# Minibinder variants against a Ditrysia alpha-galactosidase

Target, an alpha-galactosidase from Ditrysia (possibly a single domain): MLTILVLLQFFGEVKLLNNGLALTPPMGWMSWGYYMCIVDCDKHRDNCLNEKLILSVVDEFYTKGYQEAGYEYIIIDDCWSEKERSNLGTLVPDHKRFPRGMKYIADYIHSKGLKFGLYTSAGQKTCMGYPGSRNHLELDAKTFASWDVDYVKFDGCFVDEAYLNRGSNSGSSAQKAYVIASAPRQL

Starting binder, 64 residues: GKLIIESVVKVDGKYYDVLVALDTDDLKIEEIVVYDEDGNEVEVEDPEIFASASLQLSVLFSLN

Computed backbone of the complex, before any changes:
Amino acid sequence: MLTILVLLQFFGEVKLLNNGLALTPPMGWMSWGYYMCIVDCDKHRDNCLNEKLILSVVDEFYTKGYQEAGYEYIIIDDCWSEKERSNLGTLVPDHKRFPRGMKYIADYIHSKGLKFGLYTSAGQKTCMGYPGSRNHLELDAKTFASWDVDYVKFDGCFVDEAYLNRGSNSGSSAQKAYVIASAPRQL
Amino acid sequence: GKLIIESVVKVDGKYYDVLVALDTDDLKIEEIVVYDEDGNEVEVEDPEIFASASLQLSVLFSLN
Repeated sequence: MLTILVLLQFFGEVKLLNNGLALTPPMGWMSWGYYMCIVDCDKHRDNCLNEKLILSVVDEFYTKGYQEAGYEYIIIDDCWSEKERSNLGTLVPDHKRFPRGMKYIADYIHSKGLKFGLYTSAGQKTCMGYPGSRNHLELDAKTFASWDVDYVKFDGCFVDEAYLNRGSNSGSSAQKAYVIASAPRQL
Repeated sequence: GKLIIESVVKVDGKYYDVLVALDTDDLKIEEIVVYDEDGNEVEVEDPEIFASASLQLSVLFSLN
């Protein structure tokens, strides 16, 4: 049972005239709804956010046929990375919890006909304090592409808290990060 | 390839769901779609401003 506190986007008009598909919010499974940021796998051996968990969810989606109902995304929310970027400045999957990295997980997900999503933040940090993508958007987009990630949930935690951001009002009004997810229907 | 990026922005006190399709070879924005709080697709005069506000694309892709 997915338990996600999110605004569900209902299906709107599907525009098939140009490329056969309109951009719509993804439907599927997201780790935050069940496991949040449980990352101590020694303490929580069967209930932590790691590779084993993700592969088991993928298997469940495949065997239960959720894809036929339109639930095709497997999304790893916050807390997947190391606390530090690599020497090249890239985001790095936690080496203990994701020992074969994200490309491996993406390949597994794709082998089942599903799509893979990851999470990052526009701020310096994610909502749980992992490295955010501020000032790294190009590098991080290339990193996600190199792992064959299909979707990124882009959060806004720590955009204006540590450093008052006078430019956060660009466009039409003041902007502030909010907890939002493109969430699947509850299963 | 293609990377879909989704964020929620607040503009003039209202929340919008913004989806951006990014070409991963050149990092150009190929499509932007905005949904209002009711889930209706909305026509916005400058959708890149909505994407910039949440994704800071103006810094990354020289939108200014």

In the starting complex, the binder's first strand paired with the target's backbone at Asp150, Val152 and Phe154. Its second and third strands covered the target's Leu23–Pro25 loop, while other contacts reached the target's helical residues between Leu137 and Ala145.

All structures and outcomes came from prediction and may not reflect real binding. Each variant carried replacements in the binder and was compared with the template, the best design up to that point.

## 1. Leu19Asp and Leu27His

Leu19, on strand 2, lay against target Leu23, Thr24 and Pro25. Leu27, on strand 3, touched target Glu138 and Lys142. The variant was predicted to bind far less avidly than the template. No reliable pose emerged. Burying a charge against the largely nonpolar loop may have been costly, although His27 could also have contributed.

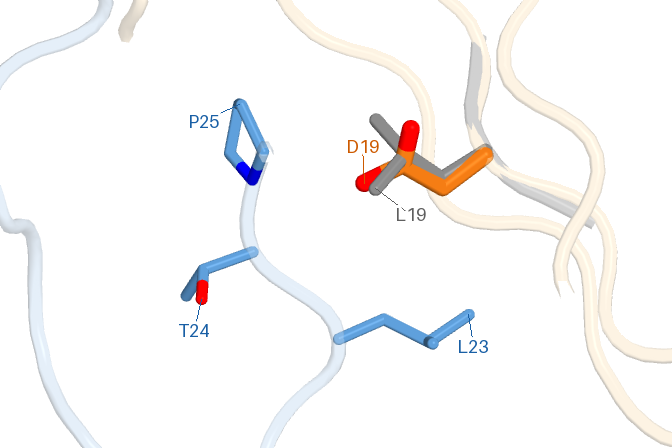
Leu19Asp laid onto the template's pose near target Leu23, Thr24 and Pro25, with the old side chain gray, the new one orange and target residues blue. Throughout, dashed lines are the polar contacts of just the one model drawn; a bond that most other predictions lack is treated as absent in the text.

## 2. Ile4Val and Ala21Thr

Ile4, in the paired strand, touched target Leu23 and Tyr151; Ala21, on strand 2, also met Leu23. In prediction, this pair fell far short of the template. The model could not place the binder with confidence. A smaller residue and a larger, more polar one may together have spoiled the fit around target Leu23.

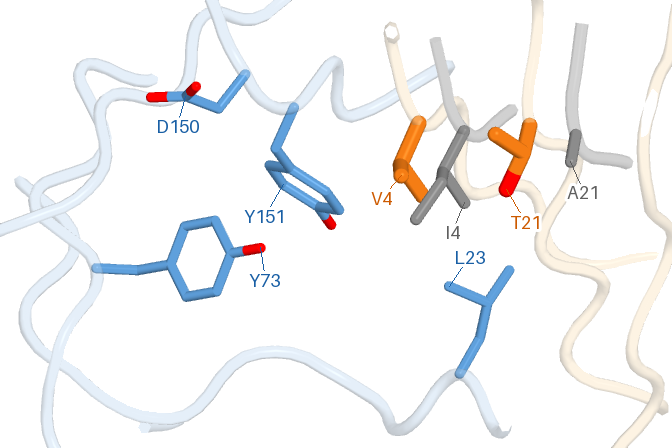
Ile4Val and Ala21Thr near target Leu23, Tyr73, Asp150 and Tyr151.

## 3. Ile4His and Asp12Gln

Besides its side-chain packing, Ile4 made backbone hydrogen bonds to target Asp150 and Val152. Asp12, in a loop, only grazed target Ser173. The computed verdict was strongly destabilizing for binding. Again the pose was uncertain. A polar ring at the well-packed position 4 seemed the likelier cause, but it was not tested alone.

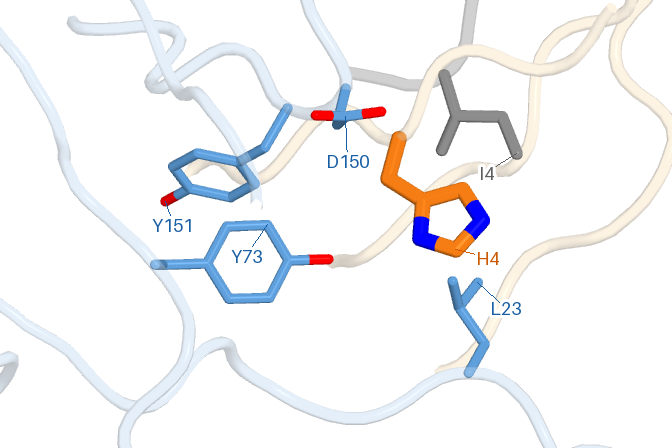
Ile4His near target Leu23, Tyr73, Asp150 and Tyr151.

## 4. Val8Ile and Tyr15His

Val8, on strand 1, rested on target Ile180, while Tyr15, on strand 2, had no consistent partner. The modeled complex suggested tighter binding, and this variant became the template. In a shifted pose, both new side chains touched target Ile180, and Ile8 also formed a backbone hydrogen bond with it. Fuller coverage of that hydrophobic residue may have helped; the two contributions could not be separated.

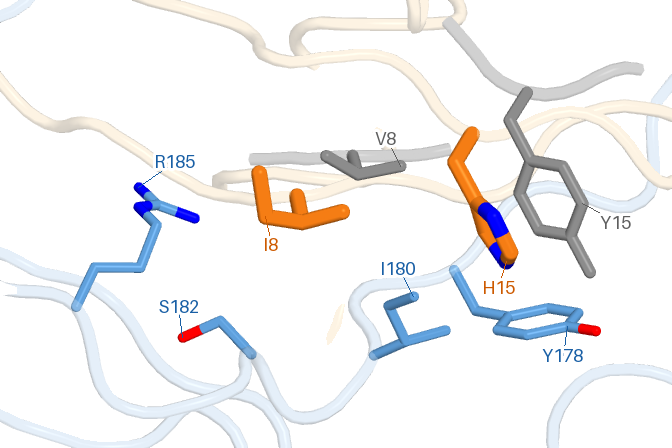
Val8Ile and Tyr15His near target Tyr178, Ile180, Ser182 and Arg185.

## 5. Gln56Arg

Gln56, on helix 2, brushed target Leu137. With arginine there, binding was expected to stay about level, so the template was kept. Arg56 lay against target Leu137 and Tyr163 and hydrogen-bonded to the latter's backbone. The cost of ordering a long, charged side chain may have offset these contacts.

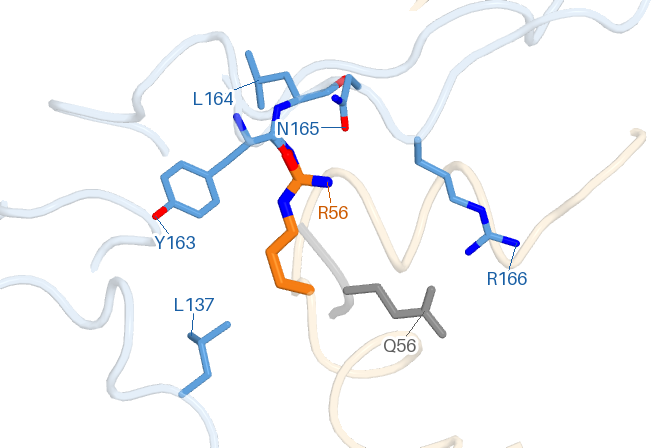
Gln56Arg near target Leu137, Tyr163 and Arg166.

## 6. Ile4Tyr

Ile4 sat against target Leu23 and Tyr151, within the strand pairing. The predicted call was greatly reduced binding. Tyr4 kept those contacts, reached target Pro26 and Tyr73, and hydrogen-bonded to the backbone of target Thr24. However, the binder shifted, its Ser7 leaving target Val179 and its Lys10 leaving target Tyr178. Alongside the valine and histidine variants, this suggested a site sensitive to side-chain size and shape.

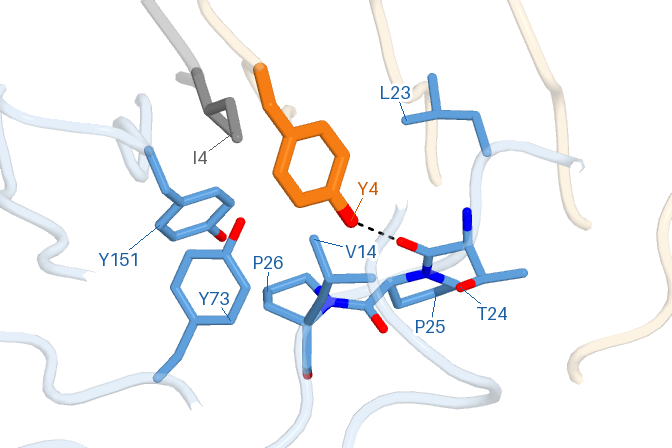
Ile4Tyr near target Leu23, Thr24, Pro26, Tyr73 and Tyr151.

## 7. Lys10Gln

Lys10, on strand 1, paired with the backbone of target Tyr178 and touched both that residue and Ile180. The variant was predicted to bind about as avidly as the template and was set aside. Gln10 added a hydrogen bond to target Tyr178 but lost Ile180 as the pose moved, apparently an even exchange.

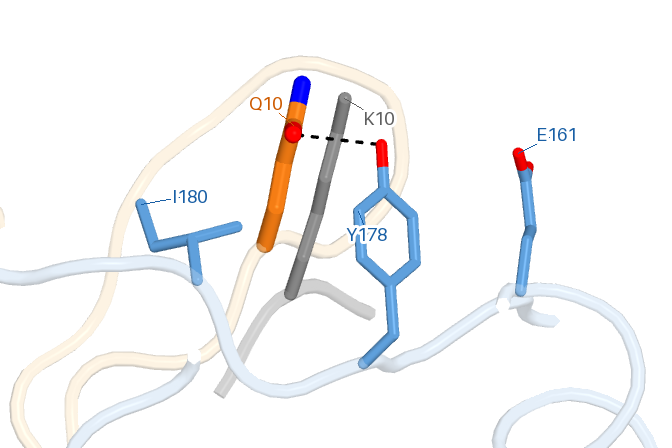
Lys10Gln near target Glu161, Tyr178 and Ile180.

## 8. Ser58Ala

Ser58, on helix 2, made no regular contact with the target. In prediction, the replacement roughly matched the template, which was retained. Ala58 also stayed clear of the target, so losing the hydroxyl probably mattered little.

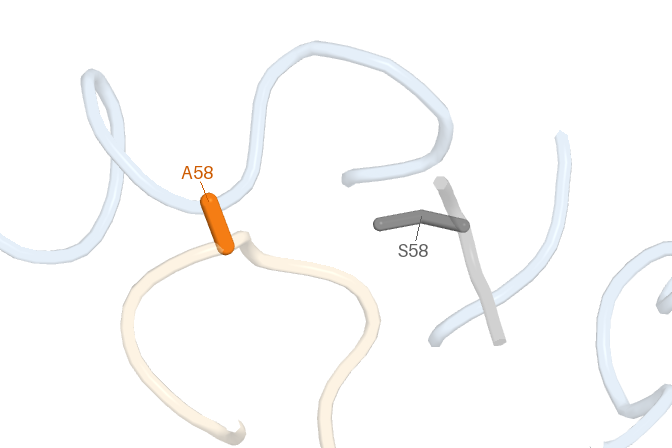
Ser58Ala with the old binder laid onto the new pose and no target residue close enough to draw.

## 9. Ile49Ala

Ile49, on helix 1, lightly touched target Gln175 and Ala177. The computed verdict was stabilizing for binding, making this the new template. Ala49 had no lasting target contact, but the binder moved. Its Ser7 gained a hydrogen bond to the backbone of target Phe154, and its Leu55 met target Val159 and Asp160. Some contacts disappeared, including the backbone bond from binder Ile8 to target Ile180. The benefit was presumably indirect, with the smaller side chain allowing a different seating.

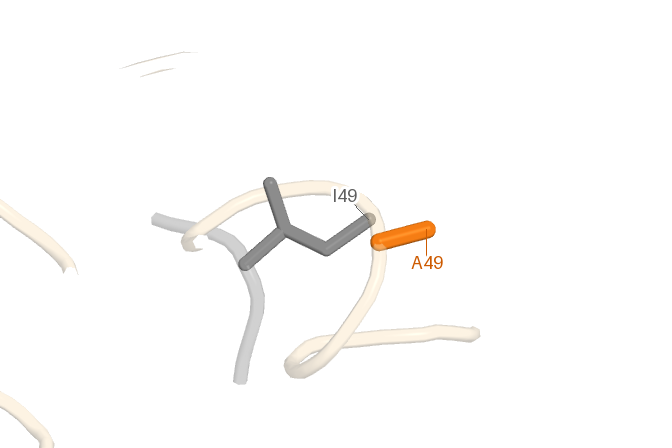
Ile49Ala with the old binder laid onto the new pose and no target residue close enough to draw.

## 10. Ile8Leu and Leu19Arg

Ile8 now touched target Ala181, and Leu19 still covered the target's Leu23–Pro25 loop. Modeling suggested much looser binding. Leu8 found no stable partner and Arg19 only skimmed target Thr24. In the altered pose, binder Tyr35 lost its hydrogen bond to target Leu23, and binder Ser7 its packing on target Phe154. As with aspartate, a charge seemed ill suited to position 19, though both replacements may have mattered.

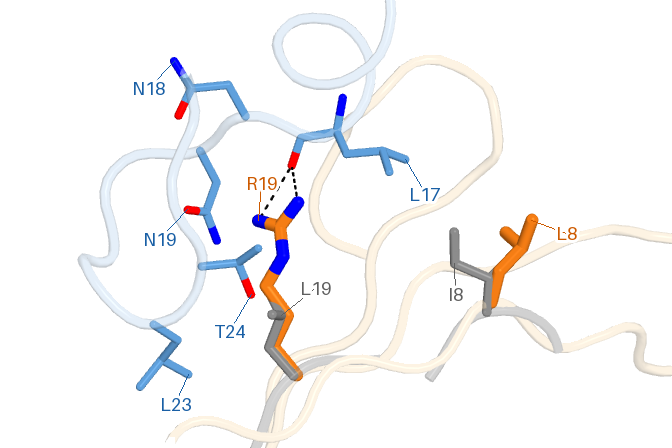
Leu19Arg and Ile8Leu, with the old binder laid onto the new pose, near target Asn19, Leu23 and Thr24.

## 11. Glu6Leu and Tyr35Glu

Glu6 paired with the backbone of target Val152 and Phe154, hydrogen-bonded to target Tyr151 and formed a salt bridge with target Arg185. Tyr35, on strand 3, touched target Pro25 and bonded to the backbone of target Leu23. Binding was expected to drop sharply. No dependable pose was found. Leucine cannot make side-chain hydrogen bonds and glutamate has no ring to lay against proline, so either change could have been responsible.

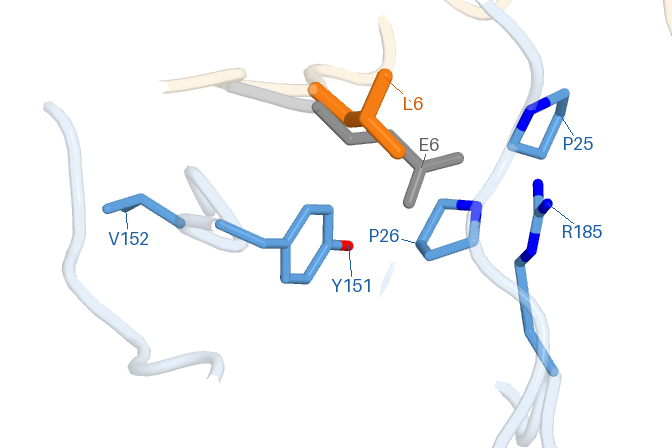
Glu6Leu laid onto the template's pose near target Pro25, Tyr151, Val152 and Arg185.

## 12. Glu6His and Leu55Lys

Glu6 engaged the target's strand and Arg185, while Leu55, on helix 2, touched target Val159 and Asp160. The predicted call was little change, and the template stayed. His6 lost the salt bridge but kept the backbone pairing and the bond to target Tyr151, adding contact with target Pro25 and a bond to target Tyr178. Lys55 retained only target Val159. Hydrogen bonding at position 6 may have mattered more than negative charge.

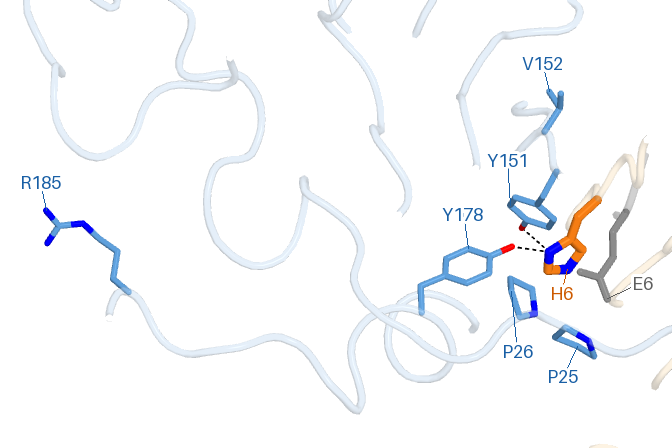
Glu6His near target Pro25, Tyr151, Tyr178 and Arg185.

## 13. Leu19Ile and Leu55Lys

Leu19 lay on the target's Leu23–Pro25 loop, and Leu55 on target Val159 and Asp160. The variant was predicted to bind more avidly and replaced the template. The pose shifted, with Ile19 keeping the same partners and Lys55 touching only target Val159. These contacts did not explain the gain. Isoleucine's preference for strands may have helped, but neither replacement was tested alone.

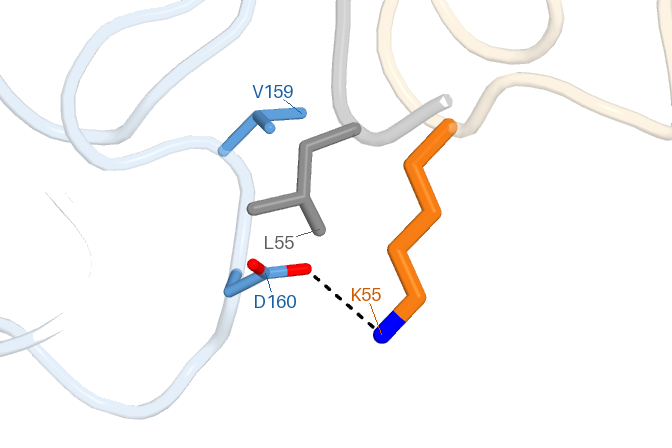
Leu55Lys near target Val159 and Asp160.

## 14. Ser7Val and Ile8Val

Ser7 touched target Phe154 and hydrogen-bonded to its backbone; Ile8 now only grazed that residue. In prediction, the pair greatly underperformed the template. Val7 kept the packing without the hydrogen bond, Val8 remained peripheral, and binder Ile19 lost target Thr24 as the pose changed. The missing hydroxyl was a plausible, though unisolated, cause.

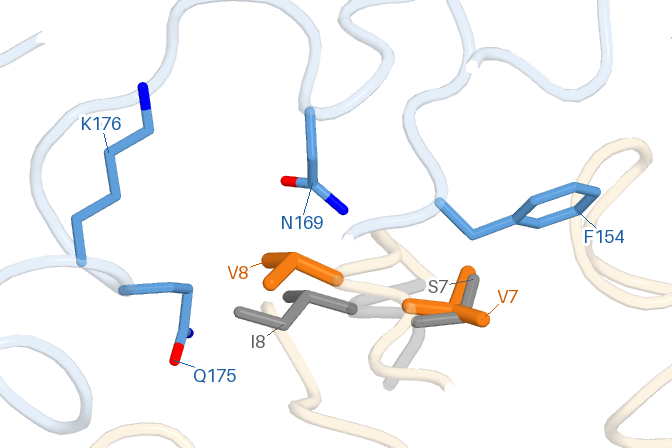
Ser7Val and Ile8Val near target Phe154, Asn169, Gln175 and Lys176.

## 15. Ile19Val

Ile19 covered target Leu23, Thr24 and Pro25. The computed verdict was destabilizing for binding, and isoleucine was retained. Val19 reached the same residues in a shifted pose, with some contacts gained elsewhere. Being one carbon smaller, it probably covered this nonpolar surface less fully.

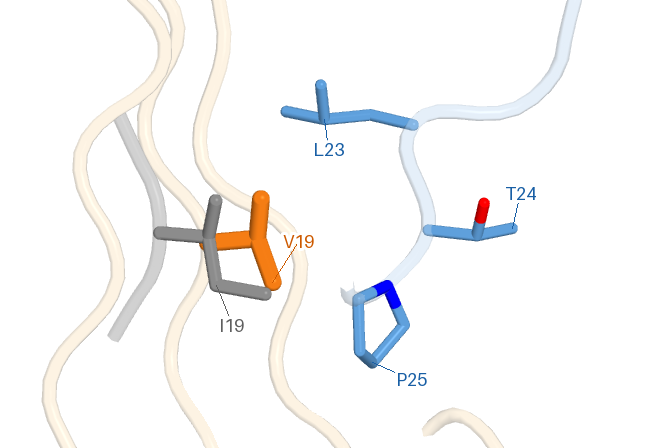
Ile19Val near target Leu23, Thr24 and Pro25.

## 16. Tyr16His and Glu45Asp

Neither Tyr16, on strand 2, nor Glu45, in a loop, consistently touched the target. The model suggested that binding loosened greatly. The new residues also stayed off the interface, although the pose moved and binder Tyr35 lost target Thr24. The contacts offered little explanation; an effect on the binder's own fold was possible.

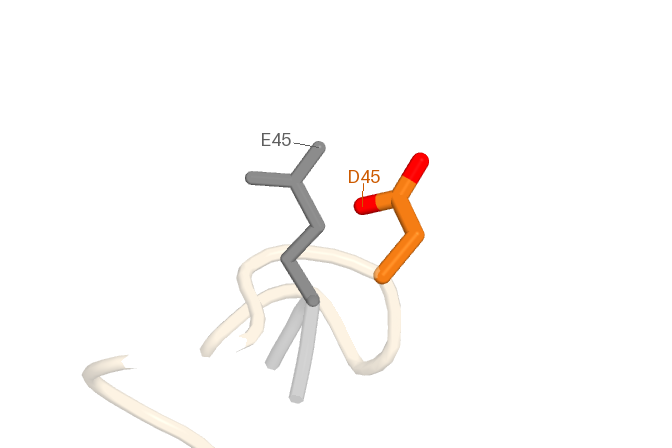
Glu45Asp with the old binder laid onto the new pose and no target residue close enough to draw.

## 17. Leu27Ile

Leu27 rested against target Glu138 and Lys142. Binding was expected to stay essentially flat, so leucine was kept. Ile27 held both contacts and added target Ala141 in a shifted pose. Either aliphatic shape apparently suited the nonpolar stems of these charged side chains.

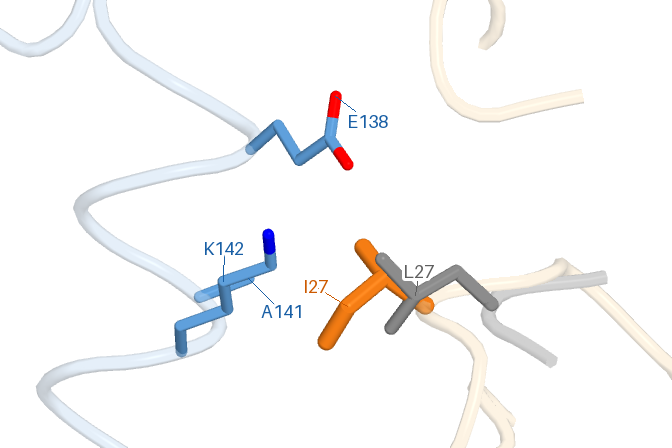
Leu27Ile near target Glu138, Ala141 and Lys142.

## The resulting design

Variant 13 was the best overall, carrying Val8Ile, Tyr15His, Leu19Ile, Ile49Ala and Leu55Lys. It was predicted to bind far better than the starting design, with a confidently modeled interface.

Final binder: GKLIIESIVKVDGKHYDVIVALDTDDLKIEEIVVYDEDGNEVEVEDPEAFASASKQLSVLFSLN

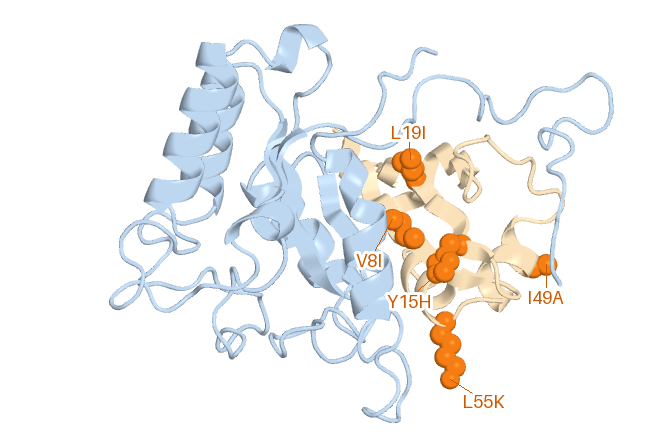
The whole final complex, with the target pale blue, the binder pale orange and the side chains that differ from the start as orange spheres.

## What the predictions favored

The predictions favored a binder strand, residues 3–7, running along target Val149–Phe154. Isoleucine suited binder position 4, beside target Tyr151. Position 6 appeared to need a hydrogen-bonding side chain such as glutamate or histidine, and position 7 a serine able to bond to the backbone of target Phe154.

The target's Leu23–Pro25 loop was best covered by a nonpolar face, with binder Ile19, Ala21, Val33 and Tyr35. Binder position 27 accepted leucine or isoleucine. A small residue was favored at position 49, and in the final pose helix 2 brought binder Lys55 to target Val159, and binder Gln56, Val59 and Leu60 to target Phe154.

The predictions argued against tyrosine at binder position 4 and valine at 19. Paired replacements also cast doubt on valine or histidine at 4, charges at 19, and the loss of hydrogen-bonding side chains at 6 and 7 or of the ring at 35. Extra contacts alone did not reliably improve predicted binding, and residues away from the interface were not always safe to change.